# Minibinder variants against a guanylate cyclase domain-containing protein

Target sequence: MNERFFLYLDILGFTELVRQGSEKIDDLYEVIASLHAHEHYAFKVIVFSDTVVVYNVIGGDTPEDARYLIMFMCEFVRELMHRLTEREVYFRAVITYGDFTHYEINGIPCFYGNALIDAYNSEKELKAIGLFIDKNISHYCNIFKYREFNDNYNFVYVTQSLDDVEEYSYGSFQIHSELIDCTDSKWFILPEIQYINSMYIGSKNNNYPESVRKKYASSWDMYCKHYPHLTKQLLLSGNDVTSIAPDVEWKEVFDRYPEDYSYAIETKITY

Starting binder: SDAEKSRLLRQFLFVLWNYEKKRAEELGEAGLKEVHREAVELTDIFLSYFENEDFEGMRELIFEIADATQ

Computed backbone of the complex, before any changes:
């Protein structure tokens, strides 16, 4: 199978992380190496420098199969987003479809393809942070909402837990912690709010070059379009993520989030 | 609610992944295409429940997959 679904992800600010020392890079690689994508038989992962590639090695020939594969690719990105947010490490990711070949000669990995070239070149038109998907395959992305970014790509909202926060706000925030607990999603709501808040903070960070600030700003604008009430509340509060649920122990949540991240929050069903 | 759908999706992914792992161990490399076919079929059923906000359907499917995995 030469043509496949192809997830290409590059870490923003990688040069600065390297300059900060090996501890930061080692920690980043530990997180990347622990992604569930490495253990999934249908996918292969390539990591080199600031780049992570994920592509399917089984399937992709039917619409049902495409939806399955894209579902997992989006979840791999969401997993990475959740785990990197507390580290203040962000990335651009794109899902596309095209030919890609990967093999070894004498133990040396070799890989190439139009999917890789197209993903690499997409950087020119994706000056933002987040997950993007080629418009030609976006109709297979039926789990996550998305919105047009430009002529070729849609921006994917992996911050799915925030949809209820936005919907139930009615323009008035102070969501009670009991409502958050009833949704069984508090573990995902809090890091996702911090993530989108960081887009605004980064857009105003005078320590960043203008080109970097514009990437954060582009992503913030996309979240404003999808979460107009939540983003307004964040700005009015001076970007205080606690303003939406002030009775939650936010420090405790952030300190435990990487350890508590799991697909298995509730697998037991009581009937 | 979209938050409840997100939680059930993650539970589905977890039970599906464990099921696929167990079946792959049982059938070996030669059986991976069959495991994949099963997983795609289960996913298609789940997505139908997901789109229709059939929360009982999603929970029952998650339970059946988890039970099949032990």
């Amino acid at each position: 199978m030469n043509e496949r679904f192809f997830l290409y992800l590059d870490i923003l600010g990688f040069t600065e992380l390297v300059r900060q020392g090996s501890e930061k890079i080692d920690d980043l690689y530990e997180v990347i190496a622990s992604l569930h994508a490495h253990e999934h038989y249908a996918f292969k992962v390539i990591v080199f420098s600031d780049t992570v590639v994920v592509y399917n090695v089984i399937g992709g020939d039917t619409p049902e199969d495409a939806r399955y594969l894209i579902m997992f690719m989006c979840e791999f990105v969401r997993e990475l987003m959740h785990r990197l947010t507390e580290r203040e490490v962000y990335f651009r990711a794109v899902i596309t479809y095209g030919d890609f070949t990967h093999y070894e000669i004498n133990g040396i990995p070799c890989f190439y393809g139009n999917a890789l070239i197209d993903a690499y070149n997409s950087e020119k038109e994706l000056k933002a942070i987040g997950l993007f998907i080629d418009k030609n395959i976006s109709h297979y992305c039926n789990i996550f909402k998305y919105r047009e970014f430009n002529d070729n790509y849609n921006f994917v909202y992996v911050t799915q837990s925030l949809d209820d926060v936005e919907e139930y706000s009615y323009g008035s925030f102070q969501i009670h912690s009991e409502l958050i607990d009833c949704t069984d999603s508090k573990w995902f709501i809090l890091p996702e709010i911090q993530y989108i808040n960081s887009m605004y903070i980064g857009s105003k960070n005078n320590n960043y070059p203008e080109s970097v600030r514009k990437k954060y700003a582009s992503s913030w604008d996309m979240y404003c379009k999808h979460y107009p009430h939540l983003t307004k509340q964040l700005l009015l509060s001076g970007n205080d993520v606690t303003s939406i649920a002030p009775d939650v122990e936010w420090k405790e949540v952030f300190d435990r989030y990487p350890e508590d991240y799991s697909y298995a929050i509730e697998t037991k069903i009581t009937y | 609610s979209d938050a409840e759908k997100s939680r059930l999706l993650r539970q589905f992914l977890f039970v599906l992944w464990n099921y696929e792992k167990k079946r792959a161990e049982e059938l070996g490399e030669a059986g991976l295409k069959e495991v994949h076919r099963e997983a795609v079929e289960l996913t298609d059923i789940f997505l139908s429940y997901f789109e229709n906000e059939d929360f009982e359907g999603m929970r029952e499917l998650i339970f059946e997959i988890a039970d099949a995995t032990q």

All structures and effects described here are predictions, and real binding may differ.

## p.Ser1Thr and p.Arg10Glu

What do threonine at binder position 1 and glutamate at 10 do? Computed binding holds steady, so the parent sequence stays. Glu10 turns a like-charge pairing with target Arg78 into a salt bridge, but Thr1 loses the hydrogen bond to target Asp164, and binder Arg7 its bridge to target Asp184. These effects may cancel.

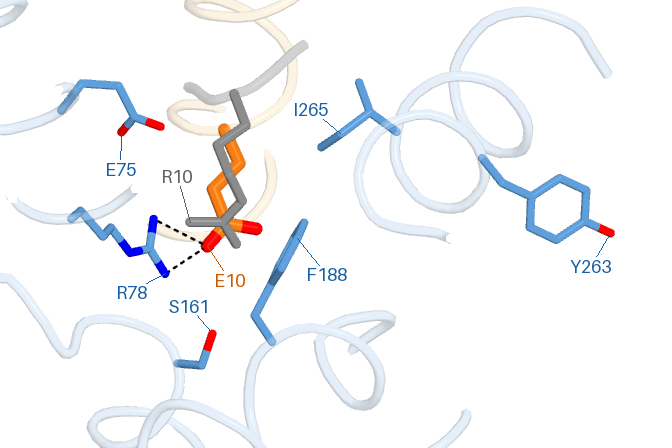
p.Arg10Glu beside target Arg78 and Phe188, with the old side chain gray, the new orange and target residues blue. Only one of the repeated predictions is pictured each time, with dashes for its possible hydrogen bonds; a bond that most other predictions lack is treated as absent in the text.

## p.Leu32Met and p.His36Asn

How do methionine and asparagine fare in the second helix? They leave computed binding level and are not kept. Both touch target Tyr41, but the smaller Asn36 trades histidine's contacts with target Asp65 and Tyr68 for a hydrogen bond to Tyr41.

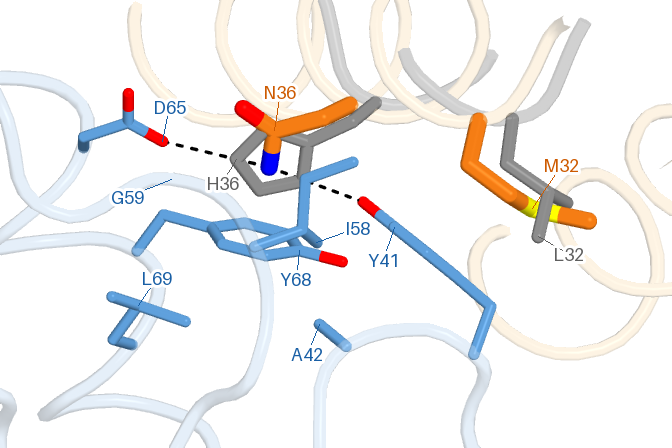
p.His36Asn and p.Leu32Met near target Tyr41, Ile58 and Asp65.

## p.Ala39Gly and p.Arg59Gln

What about glycine at 39 and glutamine at 59? Computed binding goes up, and both enter the parent sequence. Ala39 rests against target Tyr68, which glycine only grazes, and binder His36 gains a hydrogen bond to target Tyr41. Losing the methyl may help the helix settle. Neither residue at 59 makes lasting contact, though that change could contribute.

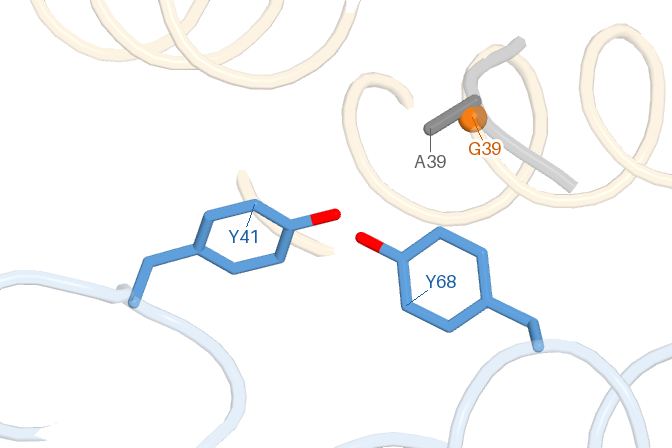
p.Ala39Gly beside target Tyr41 and Tyr68.

## p.Phe14Ser, p.Trp17Tyr, p.Asp44Ser and p.Asp67Glu

What comes of changes across all three helices? Computed binding hardly moves, and none is retained. Ser14 and Tyr17 hydrogen-bond to the target's backbone, perhaps offsetting the salt bridge to target Arg67 that Ser44 gives up. Binder position 67 stays off the interface.

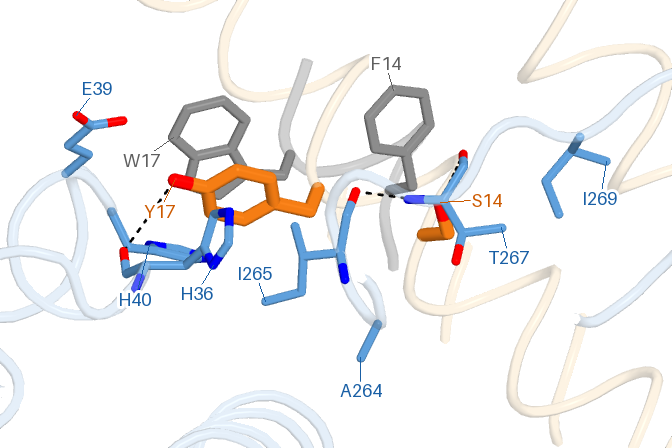
p.Trp17Tyr and p.Phe14Ser near target His36, His40 and Ile265.

## p.Arg7Lys and p.Gly39Arg

What follows from lysine at 7 and arginine at 39? Computed binding goes down sharply, and the mutant is dropped. It has no reliable modelled placement, so its contacts cannot be read. Arginine plausibly cannot fit where glycine faces target Tyr68, although replacing Arg7, which touches target Asp184, may also matter.

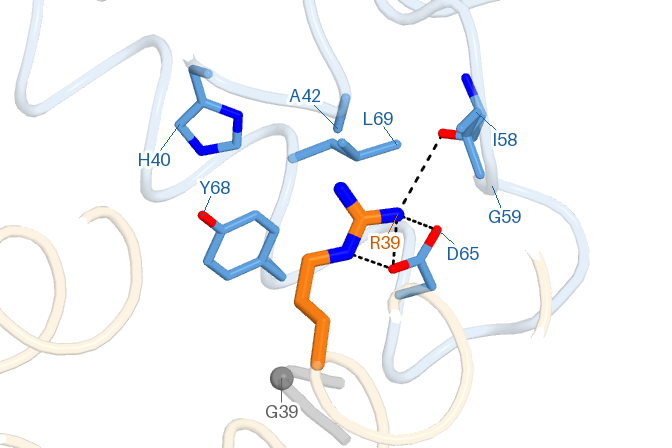
p.Gly39Arg with target Asp65, Tyr68 and Leu69.

## p.Arg10Lys, p.Thr43Ile, p.Asp67Asn and p.Gln70Ile

How does a mutant with lysine, asparagine and two isoleucines compare? Its computed binding goes far down, leaving the parent sequence in place. Lys10 forms a salt bridge with target Glu75, and Ile43 reaches target Phe72, while binder positions 67 and 70 make no lasting contact. However, binder Phe12 loses target Met71, so extra bulk at 43 may disturb neighbouring packing.

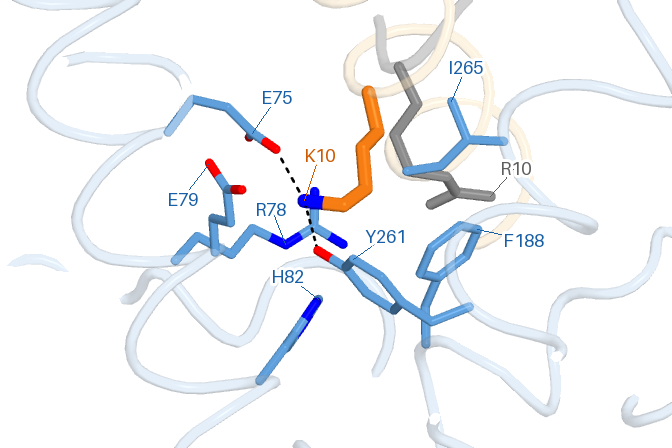
p.Arg10Lys among target Glu75, Arg78 and Tyr261.

## p.Arg10Lys and p.Asp44Pro

And the same lysine with proline at 44? Computed binding goes down, so neither stays. Lys10 again pairs with target Glu75, while Pro44 loses the bridge to target Arg67. The Ser44 mutant tolerates that loss, which points toward proline straining the helix, though lysine may share the blame.

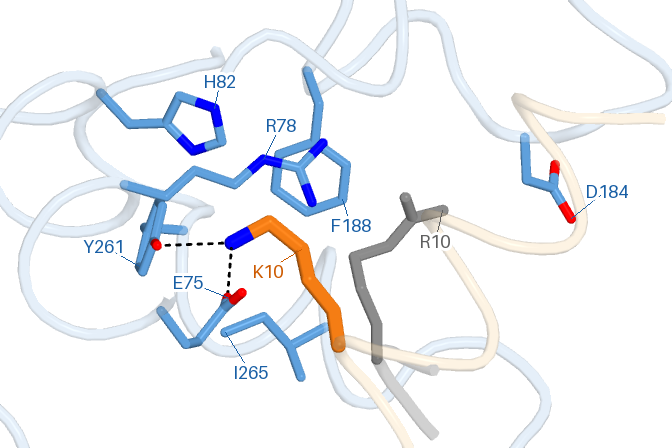
p.Arg10Lys near target Glu75, Asp184 and Phe188.

## p.Arg10Asn and p.Phe12Asn

What do two asparagines do in the first helix? They send computed binding down and are discarded. Asn10 loses arginine's salt bridge to target Asp184, and Asn12 loses the ring's contact with target Met71. A small polar side chain is probably a poor partner for that greasy methionine.

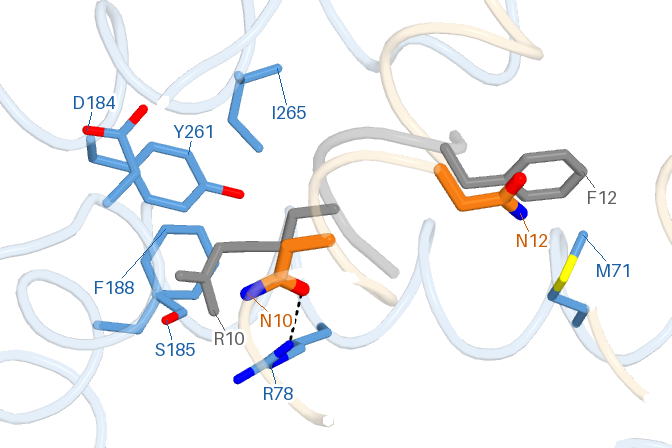
p.Arg10Asn and p.Phe12Asn with target Met71, Asp184 and Phe188.

## p.Phe14Asp and p.Glu51Tyr

Where do aspartate at 14 and tyrosine at 51 lead? Computed binding goes down, and the parent sequence stands. Asp14 only brushes target Ile265 and Glu266, where phenylalanine nestles, and Tyr51 loses a hydrogen bond to target Asn142. That loss, or placing an acid near Glu266, could be responsible.

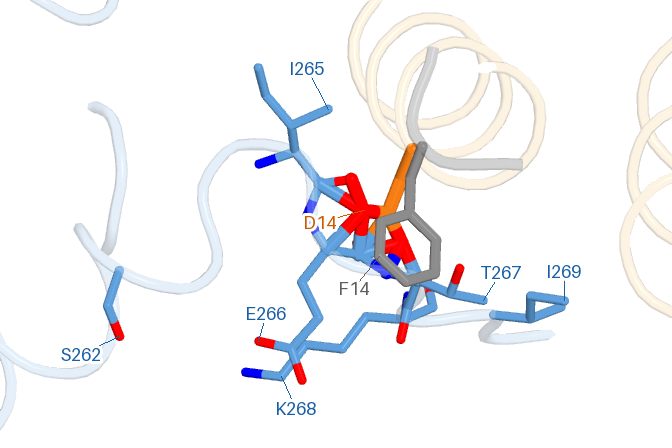
p.Phe14Asp beside target Ile265, Glu266 and Ile269.

## p.Val40Asn and p.Ala66His

How does the binder take asparagine at 40 and histidine at 66? Computed binding goes down steeply, and both are left behind. Val40 sits against target Glu64, Asp65 and Tyr68, whereas Asn40 hydrogen-bonds to Asp65 and loses the other two. Giving up nonpolar contact with the tyrosine ring is a likely cost, though His66, newly touching target Ile269, could also contribute.

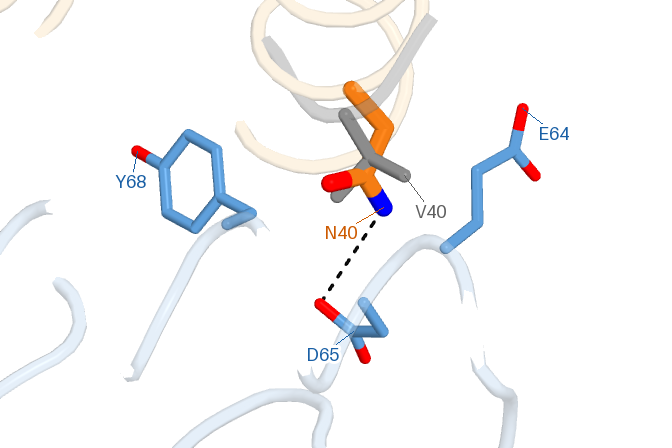
p.Val40Asn with target Glu64, Asp65 and Tyr68.

## p.Phe14Ala and p.Phe63Lys

What if 14 becomes alanine and 63 lysine? Computed binding goes up, and both carry forward. Ala14 gives up most of the ring's packing, and position 63 has no stable contact before or after. Binder Arg10 gains a salt bridge to target Glu75 and a hydrogen bond to target Gln160, suggesting that the first helix reseats.

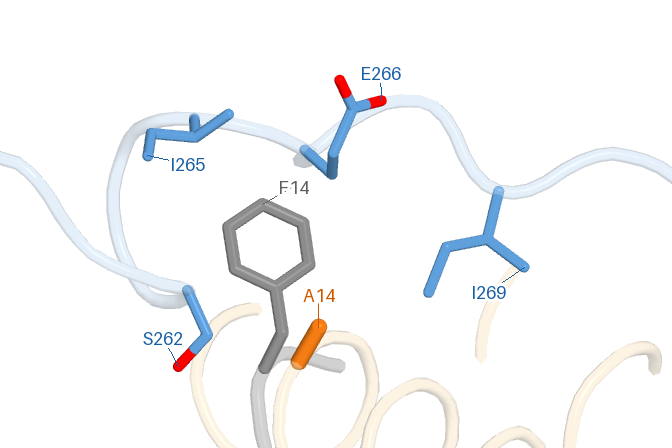
p.Phe14Ala near target Ile265, Glu266 and Ile269.

## p.Glu4Phe, p.Leu9Gly, p.Leu13Ile and p.Gln59Arg

What happens with three changes in the first helix and arginine back at 59? Computed binding goes up, and all four join the parent sequence. Ile13 keeps leucine's contacts with target Met71 and Glu75 and adds the hydrophobic Phe72, Ile143 and Phe144. Gly9 only skims target Ile143, possibly leaving room for the branched isoleucine. Arg59 now lies against target Tyr271, which Phe4 grazes, so no single change can take the credit.

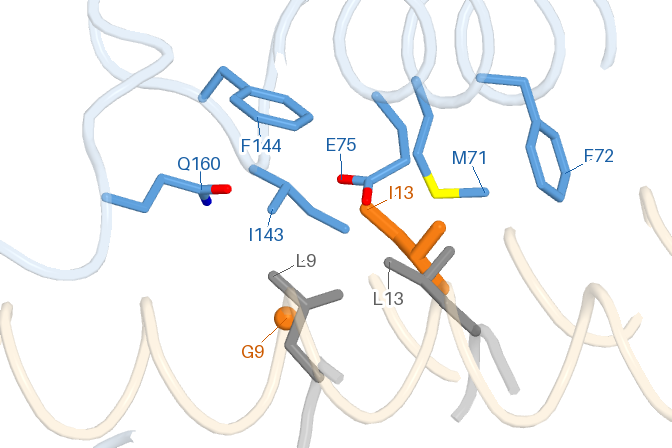
p.Leu13Ile and p.Leu9Gly among target Met71, Phe72, Ile143 and Phe144.

## p.Asn18Gly and p.Leu47Pro

How do glycine at 18 and proline at 47 compare? They take computed binding a long way down and are not kept. Leu47 lies against target Arg67, Asn142 and Ile143, but proline only brushes Asn142. Gly18 loses light contacts around target Tyr263. Both new residues tend to destabilize helices, which may compound the lost packing.

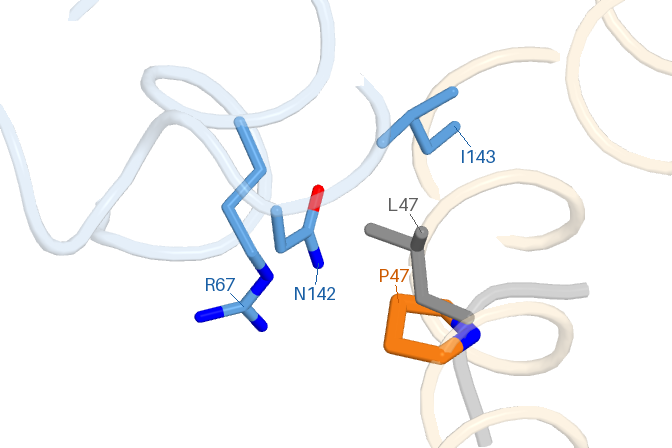
p.Leu47Pro beside target Arg67, Asn142 and Ile143.

## p.Phe4Leu and p.Arg10Ala

What is the effect of leucine at 4 and alanine at 10? Computed binding is essentially unchanged, and the parent sequence remains. Leu4 leaves target Tyr271, and Ala10 gives up salt bridges to target Asp164 and Asp184. Removing a positive charge beside target Arg78 may compensate.

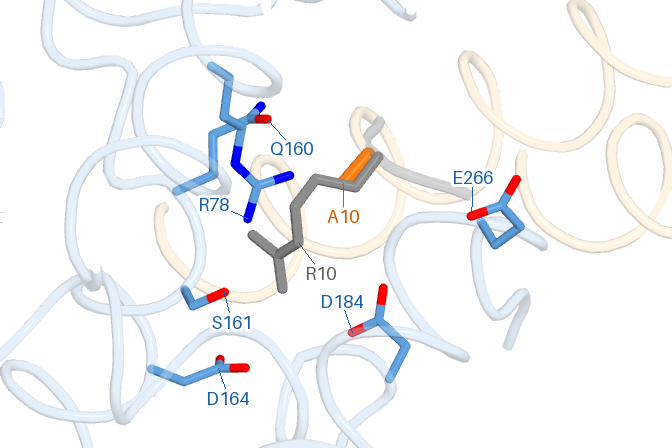
p.Arg10Ala near target Arg78, Asp164 and Asp184.

## p.Trp17Tyr and p.Thr43Ser

What do tyrosine at 17 and serine at 43 bring? Computed binding stays about level, so neither is adopted. Tyr17 keeps most of tryptophan's neighbours and hydrogen-bonds to the backbone of target His36. That may balance the looser fit of the smaller Ser43 against target Tyr68 and Met71.

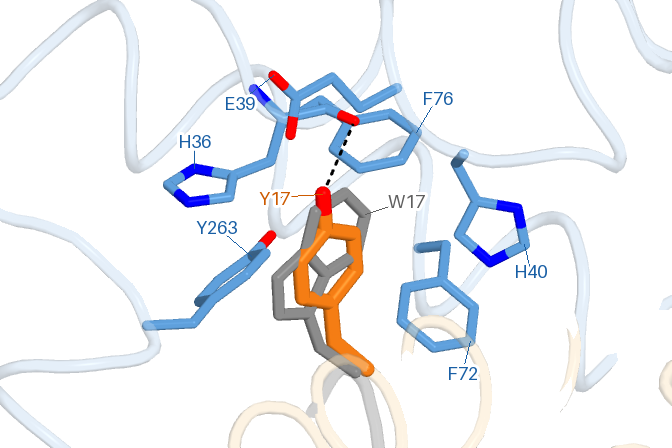
p.Trp17Tyr among target His36, His40, Phe72 and Tyr263.

## The resulting binder

The best design is the mutant that adds p.Glu4Phe, p.Leu9Gly, p.Leu13Ile and p.Gln59Arg, which restores the starting arginine. It also inherits p.Phe14Ala, p.Ala39Gly and p.Phe63Lys, and its computed binding is far above that of the start.

Final binder: SDAFKSRLGRQFIAVLWNYEKKRAEELGEAGLKEVHREGVELTDIFLSYFENEDFEGMRELIKEIADATQ

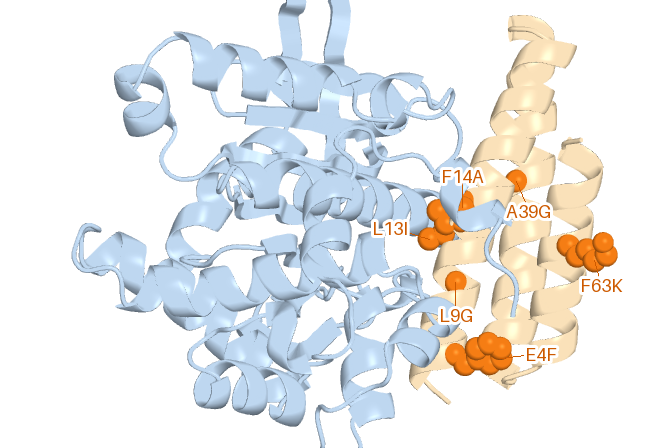
The final complex, with the target pale blue, the binder pale orange and side chains that differ from the start as orange spheres.

## What this target wants

The predictions favor nonpolar side chains along target Tyr68, Met71, Phe72 and Ile143, supplied by binder Phe12, Ile13, Leu16, Val40 and Leu47. An aromatic ring, tryptophan or tyrosine, fits at binder position 17. Around this core, binder Glu20 hydrogen-bonds to target Tyr41 and Tyr68, and binder Asp44 pairs with target Arg67, although that bridge and those of binder Arg10 appear replaceable.

Small residues at binder positions 9, 14 and 39 also look favorable, with the caveat that each arrives alongside other changes. With the same caution, the predictions argue against bulk at 39 or 43, asparagine in place of the hydrophobic residues at 12 or 40, an acid at 14, and proline within the second helix.